# Designing an antibody Fv against a DUF3144 domain-containing protein

Target, a DUF3144 domain-containing protein: MEVTNEEPEQTTGLTQGDLAMAAYALAETFNSYLEQYEAEDYGELSKEQMESSMDSLRTAFSKFDAILKAMKPQEEE

Starting Fv, with VH and VL each numbered sequentially: VH: DVQLQESGPSLVKPSQTLSLTCSVTGDSITSRDWSWIRKFPGNRLEYMGYVEKNGKTFYNPSLKSRISITRDTSKNQYYLDLNSVTTEDTATYYCANRRLEYWGQGTLVTVSA VL: DIVLTQSPATLSVTPGNSVSLSCRASQSVRFFLHWYQQKSHESPRLLIKYIRKSESGIPSRFSGSGSGTDFTLSINSVETEDFGMYFCQQSFTSNPTFGGGTKLEIK

Modelled complex:
């Protein structure tokens, strides 16, 4: 993954806040799927399909998190 | 029940290609993602890579130029090829599913002149 | 790459006592941290996933805790069958990595 300190808004129109919200949504969706998976409640998915969806969500979450980490840290703590 | 078994040579010479087979029973290899892991002398584990059920692969960047993971769905097998080996590739090689829930027994491969 | 540092490298314990094994990540892996046990001449066995979720069939004396970069595997009242190697592993990034391991041995 290529990481840069450039502000995403200047290249894509996406703000740091937009990326943070997307990462949050991905993590929340992963946790929801994990709860279903642990309860063995796959709905209309097979166990393997649920696992694949969770892997995709984690991958996306990790990529967004890496972009956010590459941005300069907020100095509020 | 899903079971995995590694097979292949136990001795490979430097500069050759290390080739291993993982035979899977109890499930179709197209229903899951499958991986290769190795354990070096001194107990260090390395995640080498995986192949997804759709055939897409991921390789550890440290191995990317040398590693290939492939499948033969008719034999329910997947394979590891590691090119240009050196003595530093001596390890116990394991096949496993991507989530590392099911592991083979492991096979020791020694790379020696 | 995310480096996972396990400490101590070796932990000697008398059966019946409790121990804690440490895993520290070079950067946050969020909750994508897992623990494996490997006894001599056996393959690794998944014990704990996502920090604290026990795999099916794992004795309740094993538990996990932590967050982000600092994680602990706790074994309450170690039994003789527990001796062996313990590894942490992160699955957060596209390049999963393992810790260097802790050897749990009889004192």
């Amino acid at each position: 993954m290529e990481v840069t300190n450039e502000e995403p808004e200047q290249t894509t129109g996406l703000t740091q806040g937009d990326l943070a919200m997307a990462a949050y949504a991905l993590a929340e969706t992963f946790n929801s799927y994990l709860e279903q998976y642990e309860a063995e409640d796959y709905g209309e998915l097979s166990k393997e399909q649920m696992e694949s969806s969770m892997d995709s969500l984690r991958t996306a979450f990790s990529k967004f998190d890496a972009i956010l980490k590459a941005m300069k840290p907020q100095e509020e703590e | 029940d899903v079971q995995l078994q590694e097979s292949g040579p136990s001795l490979v010479k430097p500069s050759q290609t290390l080739s291993l087979t993982c035979s899977v029973t109890g499930d179709s290899i197209t229903s899951r993602d499958w991986s290769w892991i190795r354990k070096f002398p001194g107990n260090r584990l390395e995640y080498m890579g995986y192949v997804e059920k759709n055939g897409k692969t991921f390789y550890n960047p440290s191995l990317k130029s040398r590693i290939s993971i492939t499948r033969d769905t008719s034999k329910n097998q997947y394979y590891l090829d590691l090119n240009s080996v050196t003595t530093e590739d001596t390890a116990t090689y394991y096949c496993a599913n991507r989530r590392l829930e099911y592991w083979g027994q492991g096979t020791l491969v020694t790379v020696s002149a | 790459d995310i480096v996972l540092t396990q400490s101590p490298a070796t932990l000697s314990v008398t059966p019946g006592n409790s121990v804690s094994l440490s895993c520290r990540a070079s950067q946050s892996v969020r909750f994508f941290l897992h623990w494996y046990q490997q006894k001599s001449h056996e393959s690794p066995r998944l014990l704990i996933k996502y920090i604290r979720k026990s795999e099916s069939g794992i004795p309740s004396r094993f538990s996990g805790s932590g967050s982000g970069t600092d994680f602990t595997l706790s074994i309450n009242s170690v039994e003789t069958e527990d001796f062996g190697m313990y590894f942490c592993q992160q699955s957060f990034t596209s390049n999963p990595t393992f810790g260097g391991g802790t050897k749990l041995e009889i004192k």

All structures and binding outcomes here are computed predictions, with no affinity measurements behind them.

## The CDR3 loops and the target's charged residues

Step 1, VH Arg32Lys+Arg98His+Arg99Tyr, was predicted to bind far worse than the starting Fv, which remained the working design. VH Arg32 had formed a salt bridge with target Glu51, and VH Arg99 with target Asp55, while VH Arg98 lay near the like-charged target Arg58. The variant could not be placed reliably on the target. Removing positive charge from an acidic patch may have been costly, but no single change could be blamed.

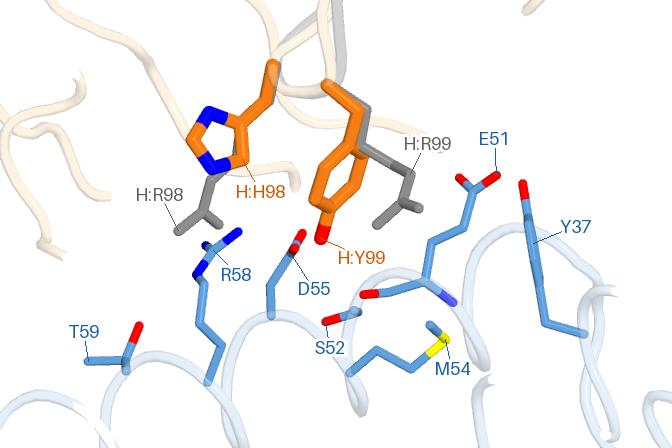
VH Arg98His and Arg99Tyr, overlaid on the earlier pose near target Glu51, Asp55 and Arg58, with old side chains gray, new ones orange and target residues blue. Here and below, any dashes link polar atoms that lie close in one sampled model; the text counts only contacts that most of the models share.

In step 2, VL Phe92Tyr made predicted binding far worse and was dropped. This CDR-L3 phenylalanine had rested against target Phe61, Ser62 and Asp65, its backbone hydrogen-bonded to Ser62. With tyrosine, no dependable binding mode emerged. Since the two differ only by a hydroxyl, the site may have lacked room or a partner for that polar group.

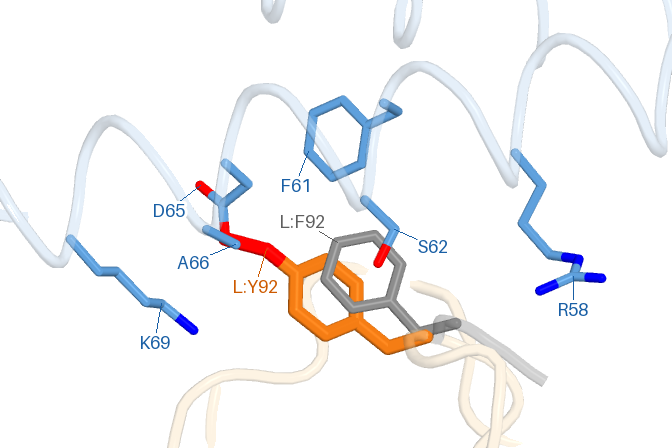
VL Phe92Tyr beside target Phe61, Ser62 and Asp65.

Step 3 introduced VL Ser94Asp, which was predicted to bind better and gave the new working design. Serine had made no lasting contact, whereas aspartate formed a salt bridge with target Arg58. The backbone of VL Phe92 also gained a hydrogen bond to that arginine. Supplying a complementary charge from a previously idle position was the likely benefit.

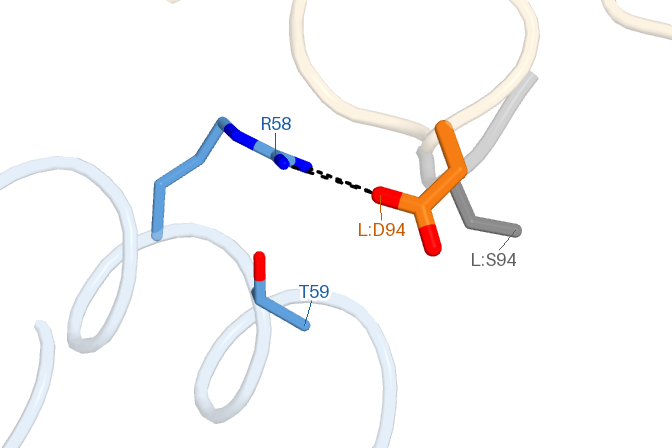
VL Ser94Asp with target Arg58 and Thr59.

VH Arg98Gln, in step 4, left predicted binding about the same and was not kept. In the working design, this arginine now paired with target Asp55 but still lay close to target Arg58. Glutamine engaged neither, and VH Arg99 formed salt bridges with target Glu51 and Asp55, apparently covering for its neighbour. Farther away, VL Gln27 gained a hydrogen bond to target Lys69, while VL Ser28, Phe32 and Lys49 lost contacts.

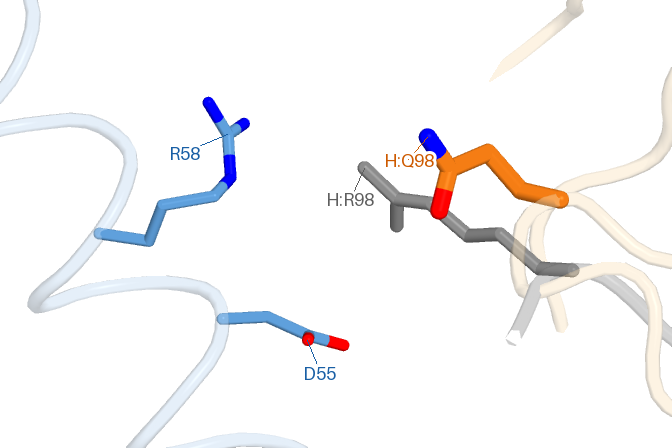
VH Arg98Gln near target Asp55 and Arg58.

## The VL framework and surrounding loops

Step 5 tested the framework change VL Lys49Arg; predicted binding was essentially unchanged, and lysine stayed. The lysine's salt bridge to target Glu38 disappeared, and arginine found no stable partner. VL Lys53 paired with Glu38 instead, so here too a nearby basic residue seemed to compensate.

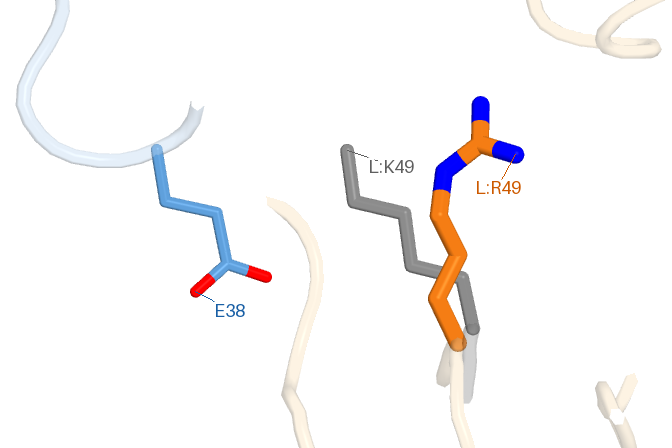
VL Lys49Arg near target Glu38.

The step 6 variant, VL Lys49Arg+Phe92Ser+Asp94Tyr, was expected to bind far worse and was discarded. It had no trustworthy pose. Its side chains gave up both the large nonpolar group against target Phe61 and the negative charge facing target Arg58. Because VL Lys49Arg alone had been neutral, suspicion fell on the CDR-L3 changes, though their effects could not be separated.

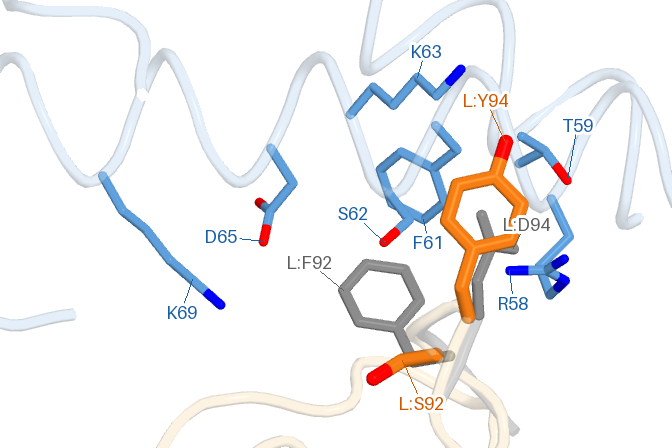
VL Phe92Ser and Asp94Tyr, overlaid on the earlier pose near target Arg58, Phe61 and Ser62.

With VL Gln27Trp in step 7, the Fv was predicted to bind about as well as before, and the change was set aside. Glutamine in CDR-L1 had only grazed target Lys69, while tryptophan lay against it. Covering a flexible, charged side chain at the edge of the site probably offered little reward.

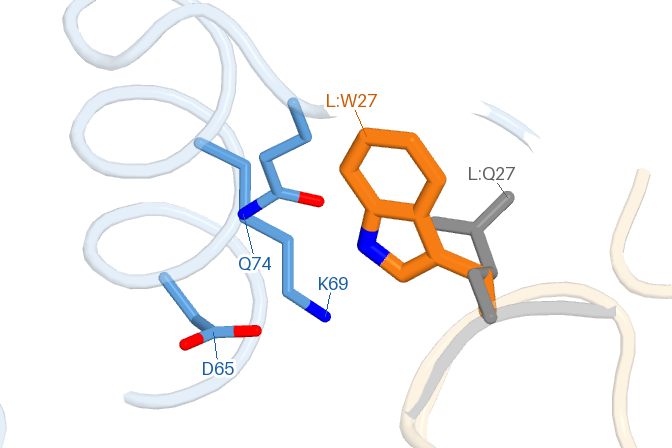
VL Gln27Trp with target Asp65, Lys69 and Gln74.

Step 8 combined VL Tyr50Trp+Phe92Ile+Asp94Val, which was predicted to bind worse and was not adopted. In a shifted pose, tryptophan kept the tyrosine's contacts with target Phe30 and Leu34 and also reached Tyr37 and Met54. VL Ile92 still touched target Phe61, but its packing was less extensive, and VL Val94 traded the Arg58 salt bridge for contact with target Ser62. Salt bridges from VH Arg98 and VL Arg30 also vanished, although VL Lys49 gained one with target Glu51. The added nonpolar contact apparently did not repay these losses.

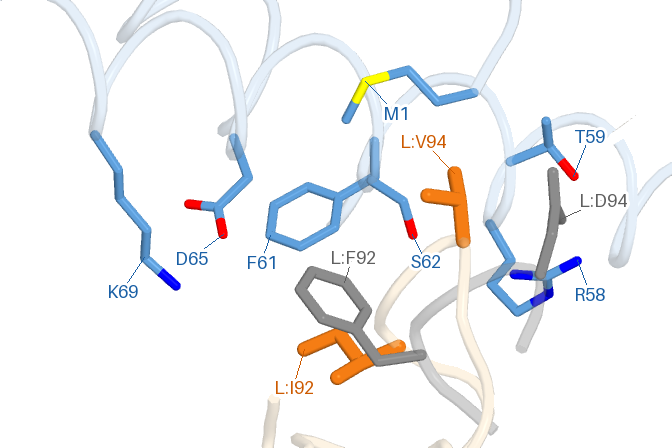
VL Phe92Ile and Asp94Val among target Arg58, Phe61, Ser62 and Asp65.

Predicted binding was far worse in step 9, with VH Arg98Asn+VL Lys49Tyr+VL Lys53Tyr, so the working design stood. VH Arg98 had paired with target Asp55, VL Lys49 had paired with target Glu38, and VL Lys53 had touched target Leu34. The variant yielded no credible complex. Removing both lysines may have prevented the compensation seen in step 5, although the added bulk or the VH change could also have mattered.

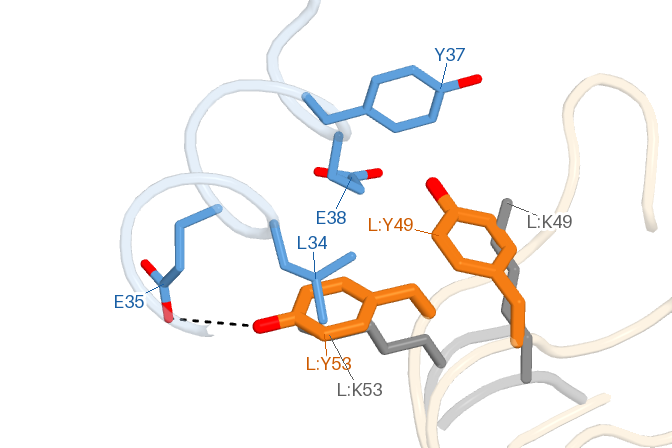
VL Lys49Tyr and Lys53Tyr near target Leu34, Tyr37 and Glu38.

## CDR-L1 and the CDR3 loops

Step 10 made the single change VL Phe31Trp. The variant was predicted to bind far better and became the working design. Phenylalanine had contacted target Phe30 and Asn31; tryptophan kept both, extended to Ala27 and Leu34, and hydrogen-bonded to Asn31. An indole offers a broader nonpolar face together with an NH donor, which plausibly suited this mostly hydrophobic stretch of helix.

The surrounding contacts also rearranged. VH Arg99 gained salt bridges with target Glu51 and Asp55, and VL Lys49 a hydrogen bond to target Tyr37. The salt bridges of VH Arg98 and VL Arg30 were lost, as was the backbone hydrogen bond from VL Ser28 to target Lys69.

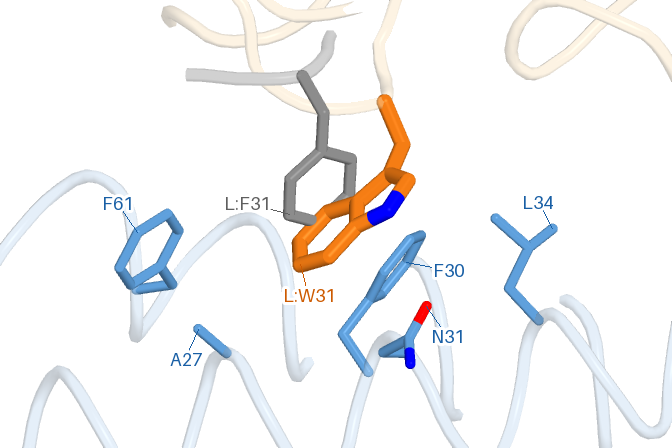
VL Phe31Trp with target Ala27, Phe30, Asn31 and Leu34.

For VL Phe92Gly in step 11, the prediction was far worse binding, and phenylalanine was retained. The Fv adopted a different pose in which glycine had no persistent contact. Packing against target Phe61, Ser62 and Asp65 was gone, along with the backbone hydrogen bonds to Arg58 and Ser62. Glycine can make such bonds in principle, so the side chain had probably helped hold the loop in position.

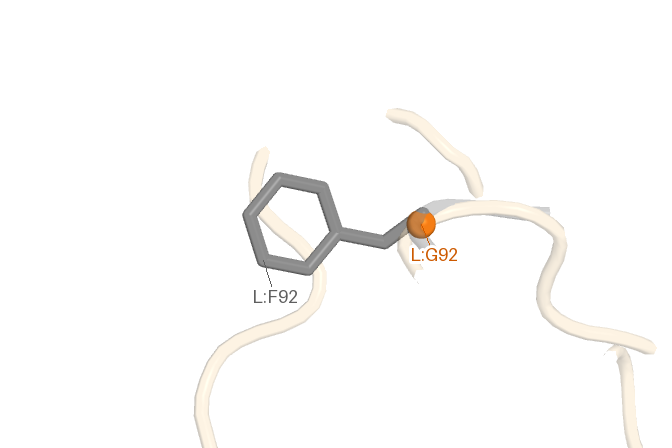
VL Phe92Gly, with the earlier binder overlaid on the new pose and no target residue near enough to draw.

Step 12, the CDR-H3 charge reversal VH Glu101Arg, was predicted to bind far worse and was rejected. Glutamate had sat near the like-charged target Glu51, but arginine formed no salt bridge in its place. It made no steady contact at all, and the binding mode changed. The contacts did not explain the loss; an effect on the loop's shape was one possibility.

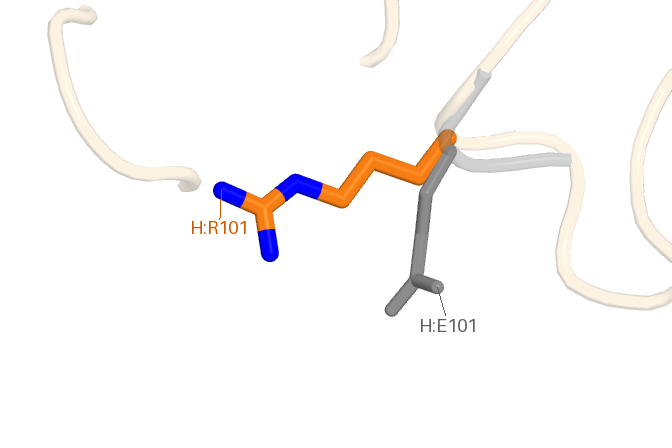
VH Glu101Arg, with the earlier binder superposed on the new pose and no target residue within drawing range.

## Across the VL binding face

In step 13, VL Arg52Val+Lys53Asn+Ser91Glu gave far worse predicted binding and went no further. In the working design, VL Arg52 formed a salt bridge with target Glu38. VL Lys53 lay against target Tyr37 and Glu38, bonded to the Glu38 backbone and paired with Glu40. The variant sat differently, with VL Val52 on target Phe61 and VL Asn53 hydrogen-bonded to target Asn31 and Arg58. VL Glu91 found no partner, although serine there had brushed target Arg58. Losing CDR-L2's positive charges may have released that loop from the acidic patch.

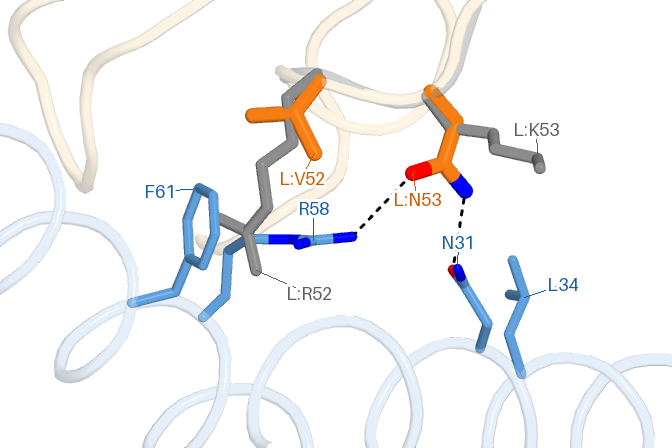
VL Arg52Val and Lys53Asn, with the earlier binder overlaid on the new pose, near target Asn31, Leu34, Arg58 and Phe61.

Step 14 brought together VH Lys56Gly+VL Arg30Tyr+VL Phe92Leu, which was predicted to bind better and was carried forward whole. VH position 56 had no steady contact before or after. VL Arg30 had touched only target Phe61, whereas tyrosine contacted both Phe61 and Asp65 and hydrogen-bonded to the latter. VL Leu92 preserved packing on target Phe61 and Ser62 and the backbone bond to Ser62, but gave up Asp65 and the bond to Arg58. VL Phe32 also gained contact with target Phe61. A better fit around that ring was a plausible explanation, but none of the changes was tested alone.

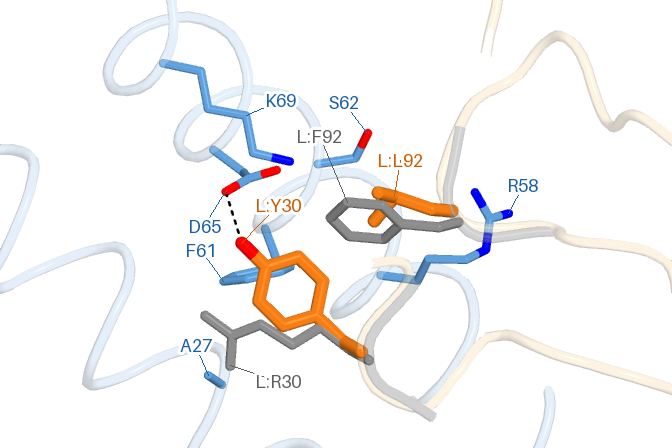
VL Arg30Tyr and Phe92Leu around target Arg58, Phe61, Ser62 and Asp65.

VL Tyr30Lys+Tyr50Phe+Lys53Arg, in step 15, was predicted to bind far worse, leaving the working design unchanged. The pose shifted, and VL Lys30 kept target Phe61 but lost Asp65. VL Phe50 retained target Phe30 and Leu34, but not Tyr37 and Met54, which the tyrosine had by then reached. VL Arg53 touched only target Leu34, abandoning Tyr37, Glu38 and Glu40. VL Lys49 did pair with target Glu38, but VL Trp31 lost Leu34 and VH Arg99 lost a salt bridge with target Glu48. Even conservative-looking changes, made together, seemed able to loosen the whole interface.

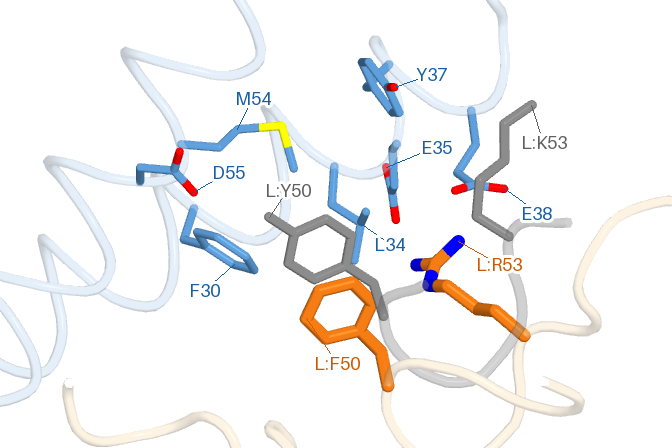
VL Tyr50Phe and Lys53Arg near target Phe30, Leu34, Tyr37, Glu38 and Met54.

## What the target favors

The best design came from step 14 and carried VH Lys56Gly together with VL Arg30Tyr+Phe31Trp+Phe92Leu+Ser94Asp. It was predicted to bind far better than the starting Fv, with a confidently modelled interface.

Its sequences were: VH: DVQLQESGPSLVKPSQTLSLTCSVTGDSITSRDWSWIRKFPGNRLEYMGYVEKNGGTFYNPSLKSRISITRDTSKNQYYLDLNSVTTEDTATYYCANRRLEYWGQGTLVTVSA VL: DIVLTQSPATLSVTPGNSVSLSCRASQSVYWFLHWYQQKSHESPRLLIKYIRKSESGIPSRFSGSGSGTDFTLSINSVETEDFGMYFCQQSLTDNPTFGGGTKLEIK

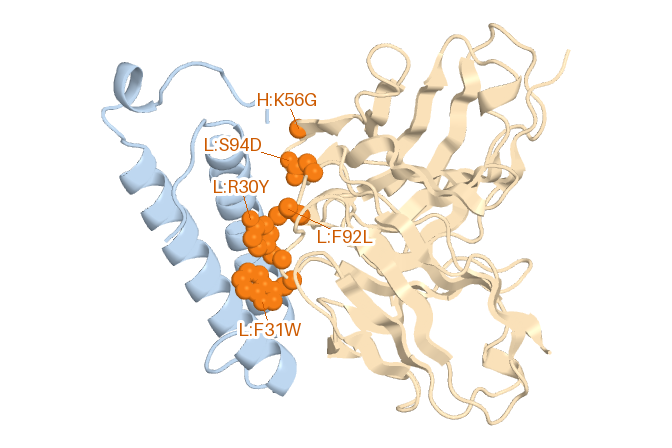
The final complex, with the target pale blue, the binder pale orange and the side chains that differ from the start shown as orange spheres.

The predictions favored an aromatic VL surface laid across the target's helices. The clearest gain came from tryptophan at VL 31, covering target Ala27, Phe30, Asn31 and Leu34. Beside it, VL Tyr50 reached target Phe30, Leu34, Tyr37 and Met54, while VL Tyr30 and Phe32 contacted target Phe61. VL 92 appeared to need a sizeable nonpolar side chain: phenylalanine served, as did leucine alongside other changes, whereas tyrosine and glycine each made predicted binding far worse.

Around this core, the models favored complementary charges. Aspartate at VL 94 met target Arg58, and VH Arg99 faced target Glu48, Glu51 and Asp55. VL Lys49, Arg52 and Lys53 paired with target Glu51, Glu38 and Glu40, respectively. The predictions argued against removing several of these basic residues together, or reversing VH Glu101 merely because it lay near another acid. Nor did they reward contact for its own sake: tryptophan at the rim, at VL 27, brought no gain, while at VL 31, matched to the surface in shape and chemistry, it brought a large one.